Side-chain swaps in a nanobody against a Streptomyces Imm50 family immunity protein

A surface of loops and short stretches of strand, where acidic and hydroxyl-bearing side chains lie among nonpolar ones, poses a chemical problem. A binder must cover the nonpolar groups while replacing the hydrogen bonds that polar groups lose when water is displaced. The target here, an Imm50 family immunity protein from Streptomyces (possibly one domain of it), presents such a surface to a nanobody of 119 residues.

Target sequence: MSASDWHRTLDHLGELGDLYETLPPLNLCDPFYVHFDEREESVTVGFTTTVEPSAPPPGWLENAVNTVEFYLLFSGVAEARVFGWGPAQAQHAGLAVKDGRVLATLGNPGTGVEFRARSVHVSKTRVYKAAVSP

Starting nanobody: QVQLVESGGGLVQPGGSLRLSCAASGSGFRILGMGWYRQAPGEQRESVASMYSEDYKLYADSVKGRFTISRDNAKNTVALQMNSLKPEDTAVYYCHARAKRGRARFLYWGQGTQVTVSS

All structures and outcomes below are predicted by computation, and none has been checked by experiment. Each step makes one swap in the working design, the best nanobody so far, and is compared with it. Residues are numbered sequentially along each chain, not by an antibody scheme.

1. The first swap is L32V, in CDR1. The starting nanobody has no reliably modelled position on the target, so no partners can be assigned to its Leu32. The variant is predicted to bind more tightly and becomes the working design. Val32 rests against the target's Thr50, which suggests that a shorter, branched side chain fits beside the threonine where leucine does not.

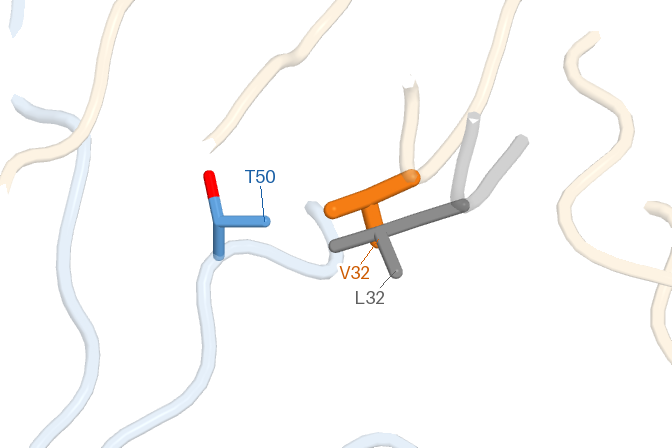
The L32V swap beside target Thr50, with the old side chain gray, the new one orange and target residues blue. These views use one predicted model apiece and draw its polar contacts as dashes; only those that persist from model to model count as bonds in the text.

2. R105H changes a CDR3 arginine that forms a salt bridge with the target's Asp30, hydrogen-bonds to Thr48 and lies against Thr50. A much weaker binder is expected, and Arg105 stays. The model no longer places the nanobody with confidence. Histidine may be too short to reach the polar groups that arginine engages.

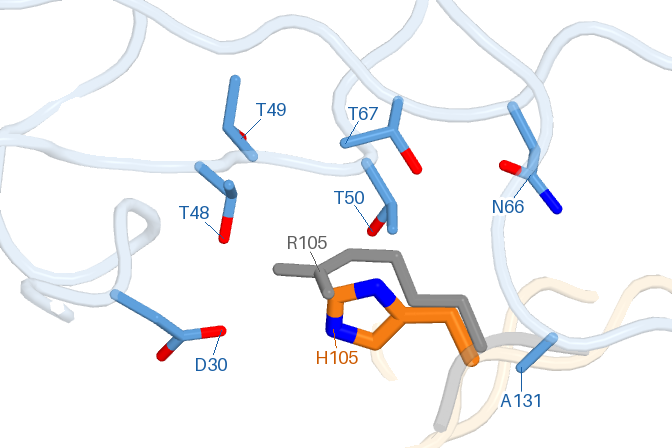
R105H among target residues that include Asp30, Thr48 and Thr50.

3. Next in CDR3, Phe106 only grazes the target's Val132 and Pro134, and F106Y adds a hydroxyl to its ring. Predicted binding is essentially unchanged, so the swap is not adopted. Tyr106 packs against Val132, and the nanobody's Leu107 gains contact with target Asn66, but these additions apparently count for little.

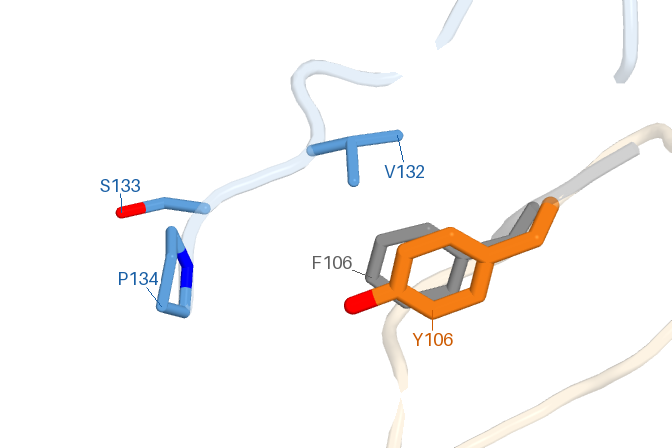
F106Y with target Val132, Ser133 and Pro134.

4. Y52V replaces a CDR2 tyrosine that packs against the target's Leu28 and Val51 and hydrogen-bonds to both the backbone and the side chain of target Glu52. The variant is predicted to bind far more weakly and is set aside. No dependable arrangement of the complex emerges. Valine lacks both the broad ring and the hydroxyl, and either loss could be responsible.

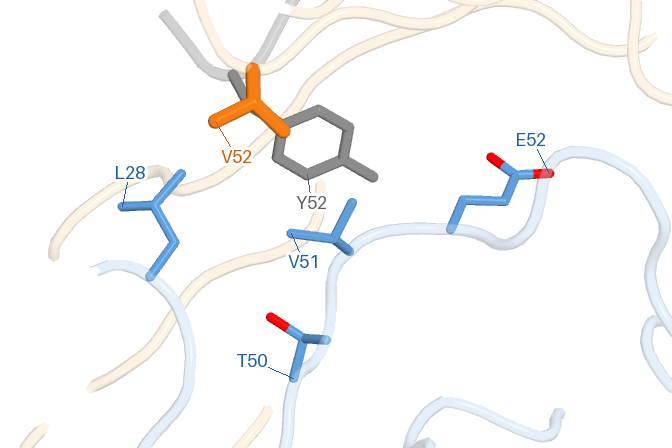
Y52V with target Leu28, Thr50, Val51 and Glu52.

5. In CDR3, Arg98 pairs its charge with the target's Glu52, lies against Thr50 and hydrogen-bonds to that threonine's backbone. With R98W, the nanobody is expected to be a much weaker binder, so the arginine is retained. The variant has no settled position on the target. A rigid, neutral indole probably cannot stand in for a flexible cation that serves a carboxylate and the backbone together.

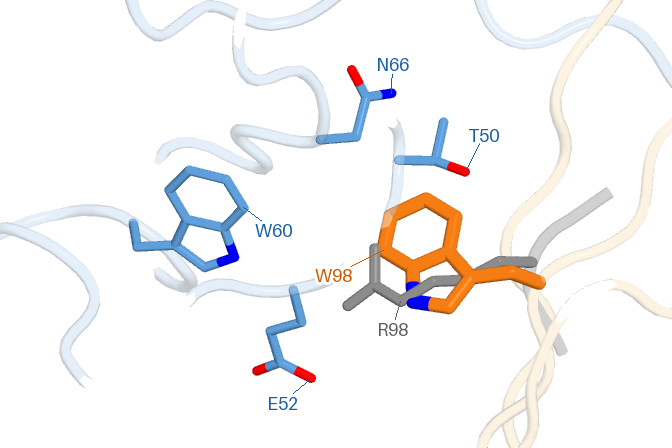
R98W with target Thr50, Glu52, Trp60 and Asn66.

6. V32S puts a small polar residue where the nanobody's valine meets target Thr50. The prediction is for far weaker binding, and Val32 remains. The complex can no longer be modelled with confidence. Being smaller than leucine is evidently not enough, and the position seems to need valine's nonpolar bulk as well.

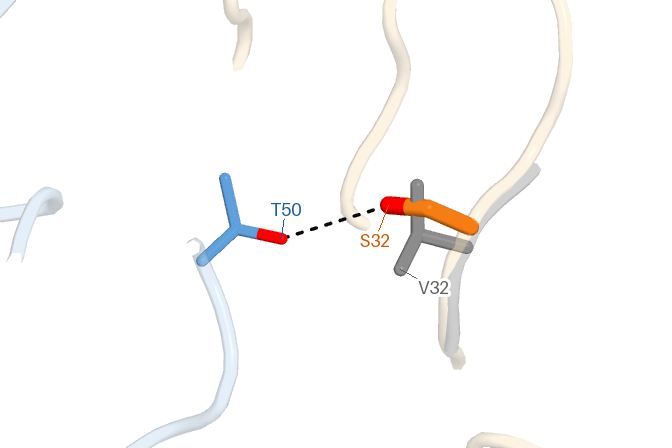
V32S beside target Thr50.

7. Tyr56, in CDR2, lies along the target loop formed by Thr22, Leu23, Pro24 and Pro25, touches Val51 and hydrogen-bonds to the Thr22 backbone. Y56W is predicted to bind more weakly and is not kept. Its placement on the target is uncertain. Aromatic rings often pack well on prolines, but tryptophan is wider than tyrosine and offers its hydrogen-bond donor in a different place, which may spoil the match.

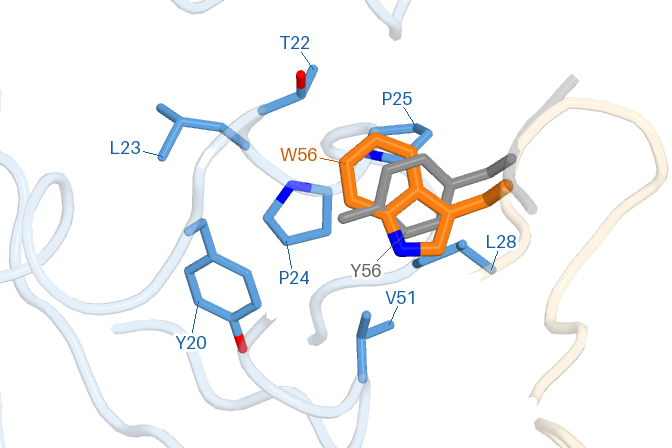
Y56W near the target's Thr22 to Pro25 loop and Val51.

8. L58M alters a CDR2 leucine that makes only a glancing contact with target Glu52. This variant is expected to be a stronger binder and takes over as the working design. Met58 packs against the target's Ser54, perhaps because its unbranched chain reaches farther. The nanobody's Arg105 and Leu107 also gain contact with target Asn66 and Ala64, respectively, while its Ser47 and Ser50 lose hydrogen bonds to Glu52. The benefit may therefore come partly from a shift of the wider interface.

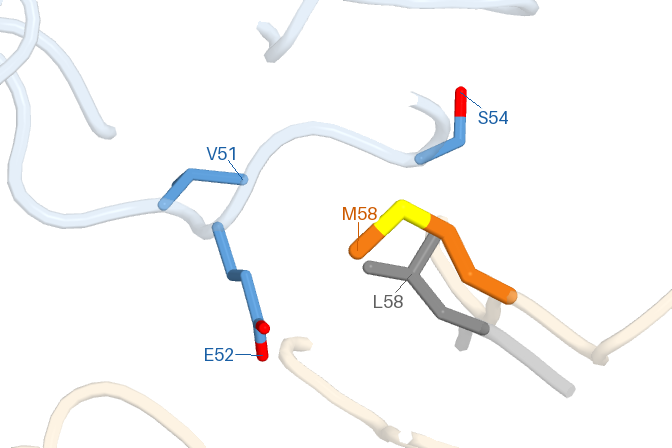
L58M with target Val51, Glu52 and Ser54.

9. V32M tries a long, flexible side chain in place of the valine that packs on target Thr50. Much weaker binding is predicted, and the working design stands. Met32 leaves Thr50 and only brushes the target's Leu28, while the nanobody's Arg105 loses contact with target Asn66. Taken with leucine and serine, this points to a spot that needs a side chain both compact and nonpolar.

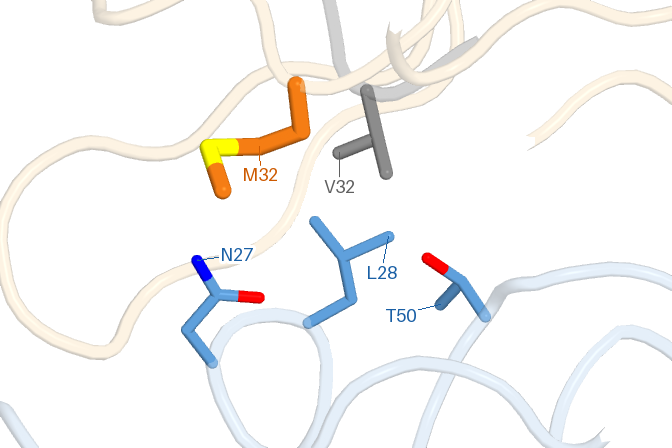
V32M with target Asn27, Leu28 and Thr50.

10. Leu107, in CDR3, rests on the target's Ala64 and Asn66, and L107F makes it aromatic. The result is expected to be a weaker binder, so leucine stays. Phe107 packs against target Thr50 and Asn66, and its backbone hydrogen-bonds to Ser133. However, the nanobody's Val32, Tyr37 and Arg105 lose their packing on target Thr50, Glu52 and Asn66, respectively. The ring seems to make its own contacts at the expense of others.

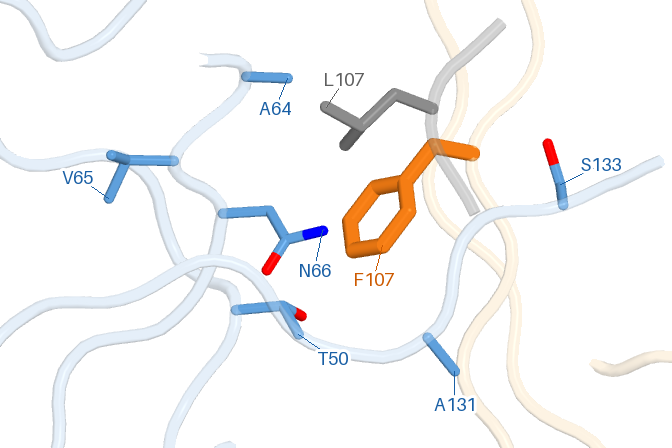
L107F among target residues that include Thr50, Ala64, Asn66 and Ser133.

11. Y52L revisits the nanobody tyrosine that covers target Leu28 and Val51 and, in the current working design, hydrogen-bonds to the backbone of target Glu52. The variant is predicted to bind far more weakly and is dropped. The model finds no convincing way to seat it. Leucine offers more nonpolar surface than valine, yet that apparently cannot replace a flat ring with a polar tip.

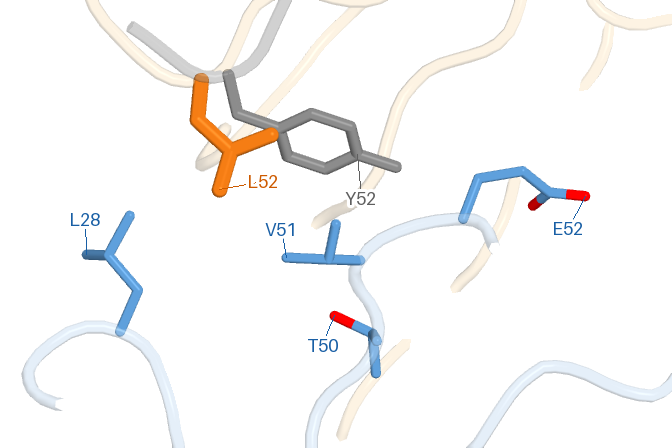
Y52L with target Leu28, Thr50, Val51 and Glu52.

12. L107G removes the nanobody side chain that lies on target Ala64 and Asn66. Weaker binding is expected, and Leu107 is again retained. Glycine makes no lasting contact with the target. The nanobody's Val32 and Arg105 also lose their packing on target Thr50 and Asn66, and its Arg98 loses the hydrogen bond to the Thr50 backbone. Since both enlarging and removing this side chain disturb other contacts, leucine may be the right size to hold CDR3 in place.

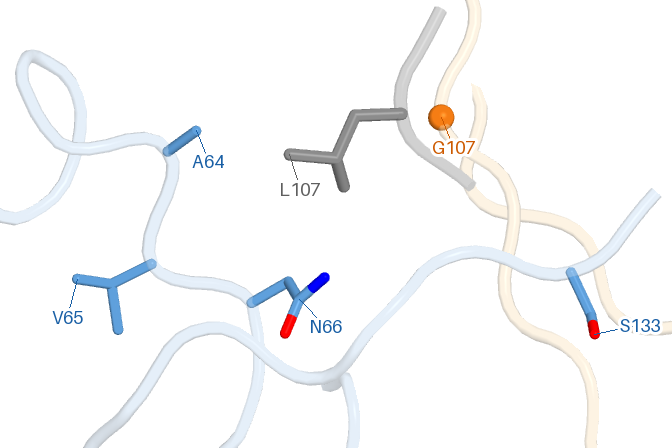
L107G with target Ala64, Val65, Asn66 and Ser133.

13. R105Y exchanges the nanobody arginine that now forms a salt bridge with target Asp30, hydrogen-bonds to Thr48 and packs against Thr50 and Asn66. The variant is predicted to bind far more tightly and becomes the working design. Tyr105 hydrogen-bonds to the target's Asp30 and Thr48 and to the backbone of Thr48 and Thr49, while its own backbone bonds to Asn66. It also packs against Thr48, Thr49, Thr50, Asn66 and Thr67. Elsewhere, the nanobody's Tyr52 regains its bond to the side chain of target Glu52, and its Lys64 loses a salt bridge with target Glu21. Positive charge is thus dispensable at position 105. Tyrosine plausibly combines the polar reach that histidine lacks with a broad ring suited to the threonine-rich strands.

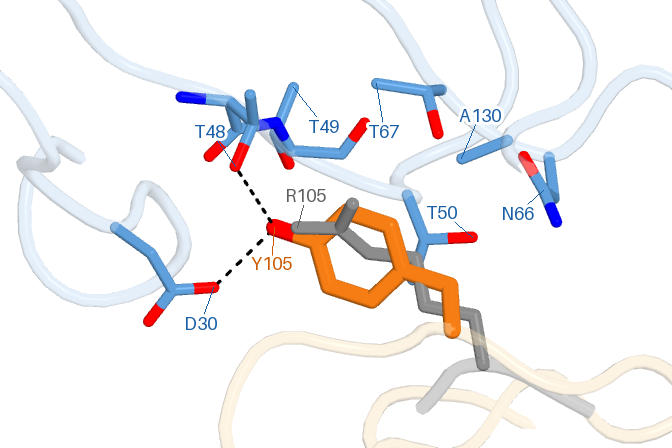
R105Y among target Asp30, Thr48, Thr49, Thr50, Asn66 and Thr67.

14. A104N places an amide on a CDR3 residue that has no persistent contact with the target. The nanobody is expected to bind about as well as before, and alanine is kept. Asn104 just skims the target's Ala131 and Val132, probably too lightly to matter.

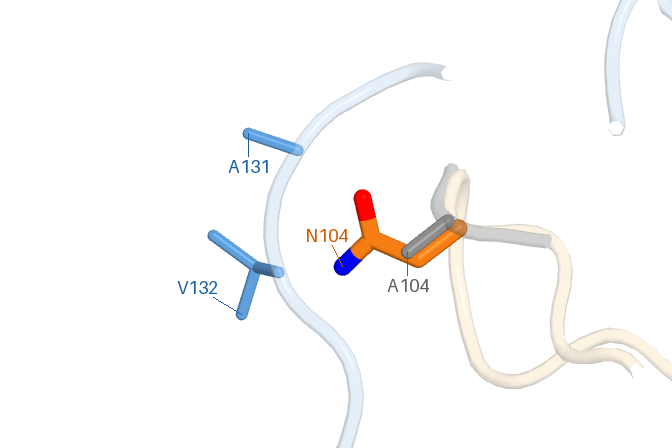
A104N near target Ala131 and Val132.

15. F106V shrinks the nanobody phenylalanine, which now packs against target Val132. No appreciable change in binding is predicted, so the working design is left alone. Val106 keeps the same partner. With phenylalanine, tyrosine and valine faring alike, this contact appears not to require a ring.

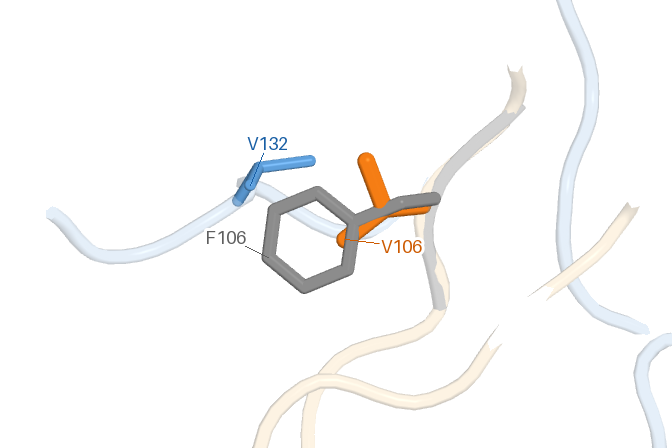
F106V beside target Val132.

16. Y52M substitutes a flexible thioether chain for the nanobody tyrosine that packs on target Leu28 and Val51 and bonds to the backbone and side chain of target Glu52. A far weaker binder is expected, and tyrosine stays. Once more the complex has no well-defined arrangement. Valine, leucine and methionine all lack both ring and hydroxyl, so these swaps suggest that nonpolar bulk is insufficient without showing which feature matters more.

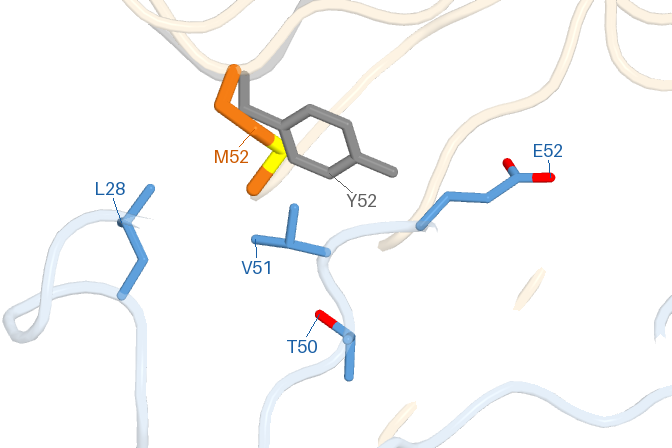
Y52M with target Leu28, Thr50, Val51 and Glu52.

The best design overall is that of step 13, which carries L32V, L58M and R105Y. It is predicted to bind far more tightly than the starting nanobody, and its interface is modelled with confidence.

Final nanobody: QVQLVESGGGLVQPGGSLRLSCAASGSGFRIVGMGWYRQAPGEQRESVASMYSEDYKMYADSVKGRFTISRDNAKNTVALQMNSLKPEDTAVYYCHARAKRGRAYFLYWGQGTQVTVSS

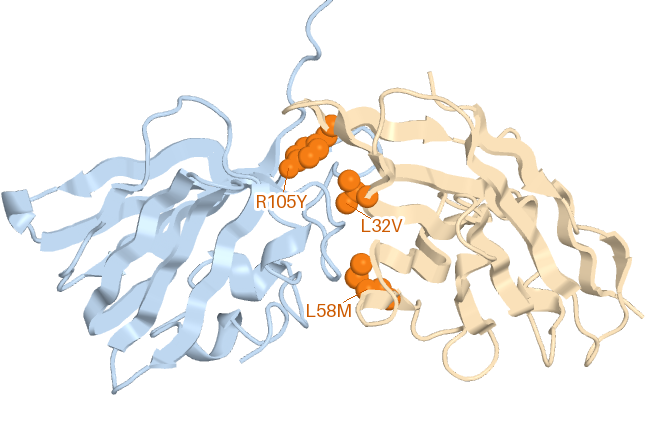
The whole final complex, with the target pale blue, the nanobody pale orange and the side chains that differ from the start as orange spheres.

For this target, the predictions favor tyrosines that pack and hydrogen-bond at once. Nanobody position 105 does so against target Asp30 and the threonine-rich strands, position 52 against Leu28, Val51 and Glu52, and position 56 along the Thr22 to Pro25 loop. They also favor arginine at nanobody position 98, which in the final model hydrogen-bonds to target Thr50 and the Val65 backbone and lies against Glu52. Around these, nonpolar side chains do best when matched in size: valine at 32 against target Thr50, methionine at 58 against Glu52 and Ser54, and leucine at 107 against Ala64 and Asn66.

Further contacts appear in the final model, though no swap tests them. The nanobody's Lys100 forms a salt bridge with target Asp30, its Arg103 touches Gln89, and its framework residues Tyr37, Arg45 and Trp109 gather on target Leu61, with Tyr37 also bonding to Glu52.

Nanobody positions 104 and 106 tolerate the swaps tried, with no predicted gain. The predictions argue against aliphatic residues or methionine at 52, tryptophan at 56 or 98, histidine at 105, longer or polar side chains at 32, and phenylalanine or glycine at 107.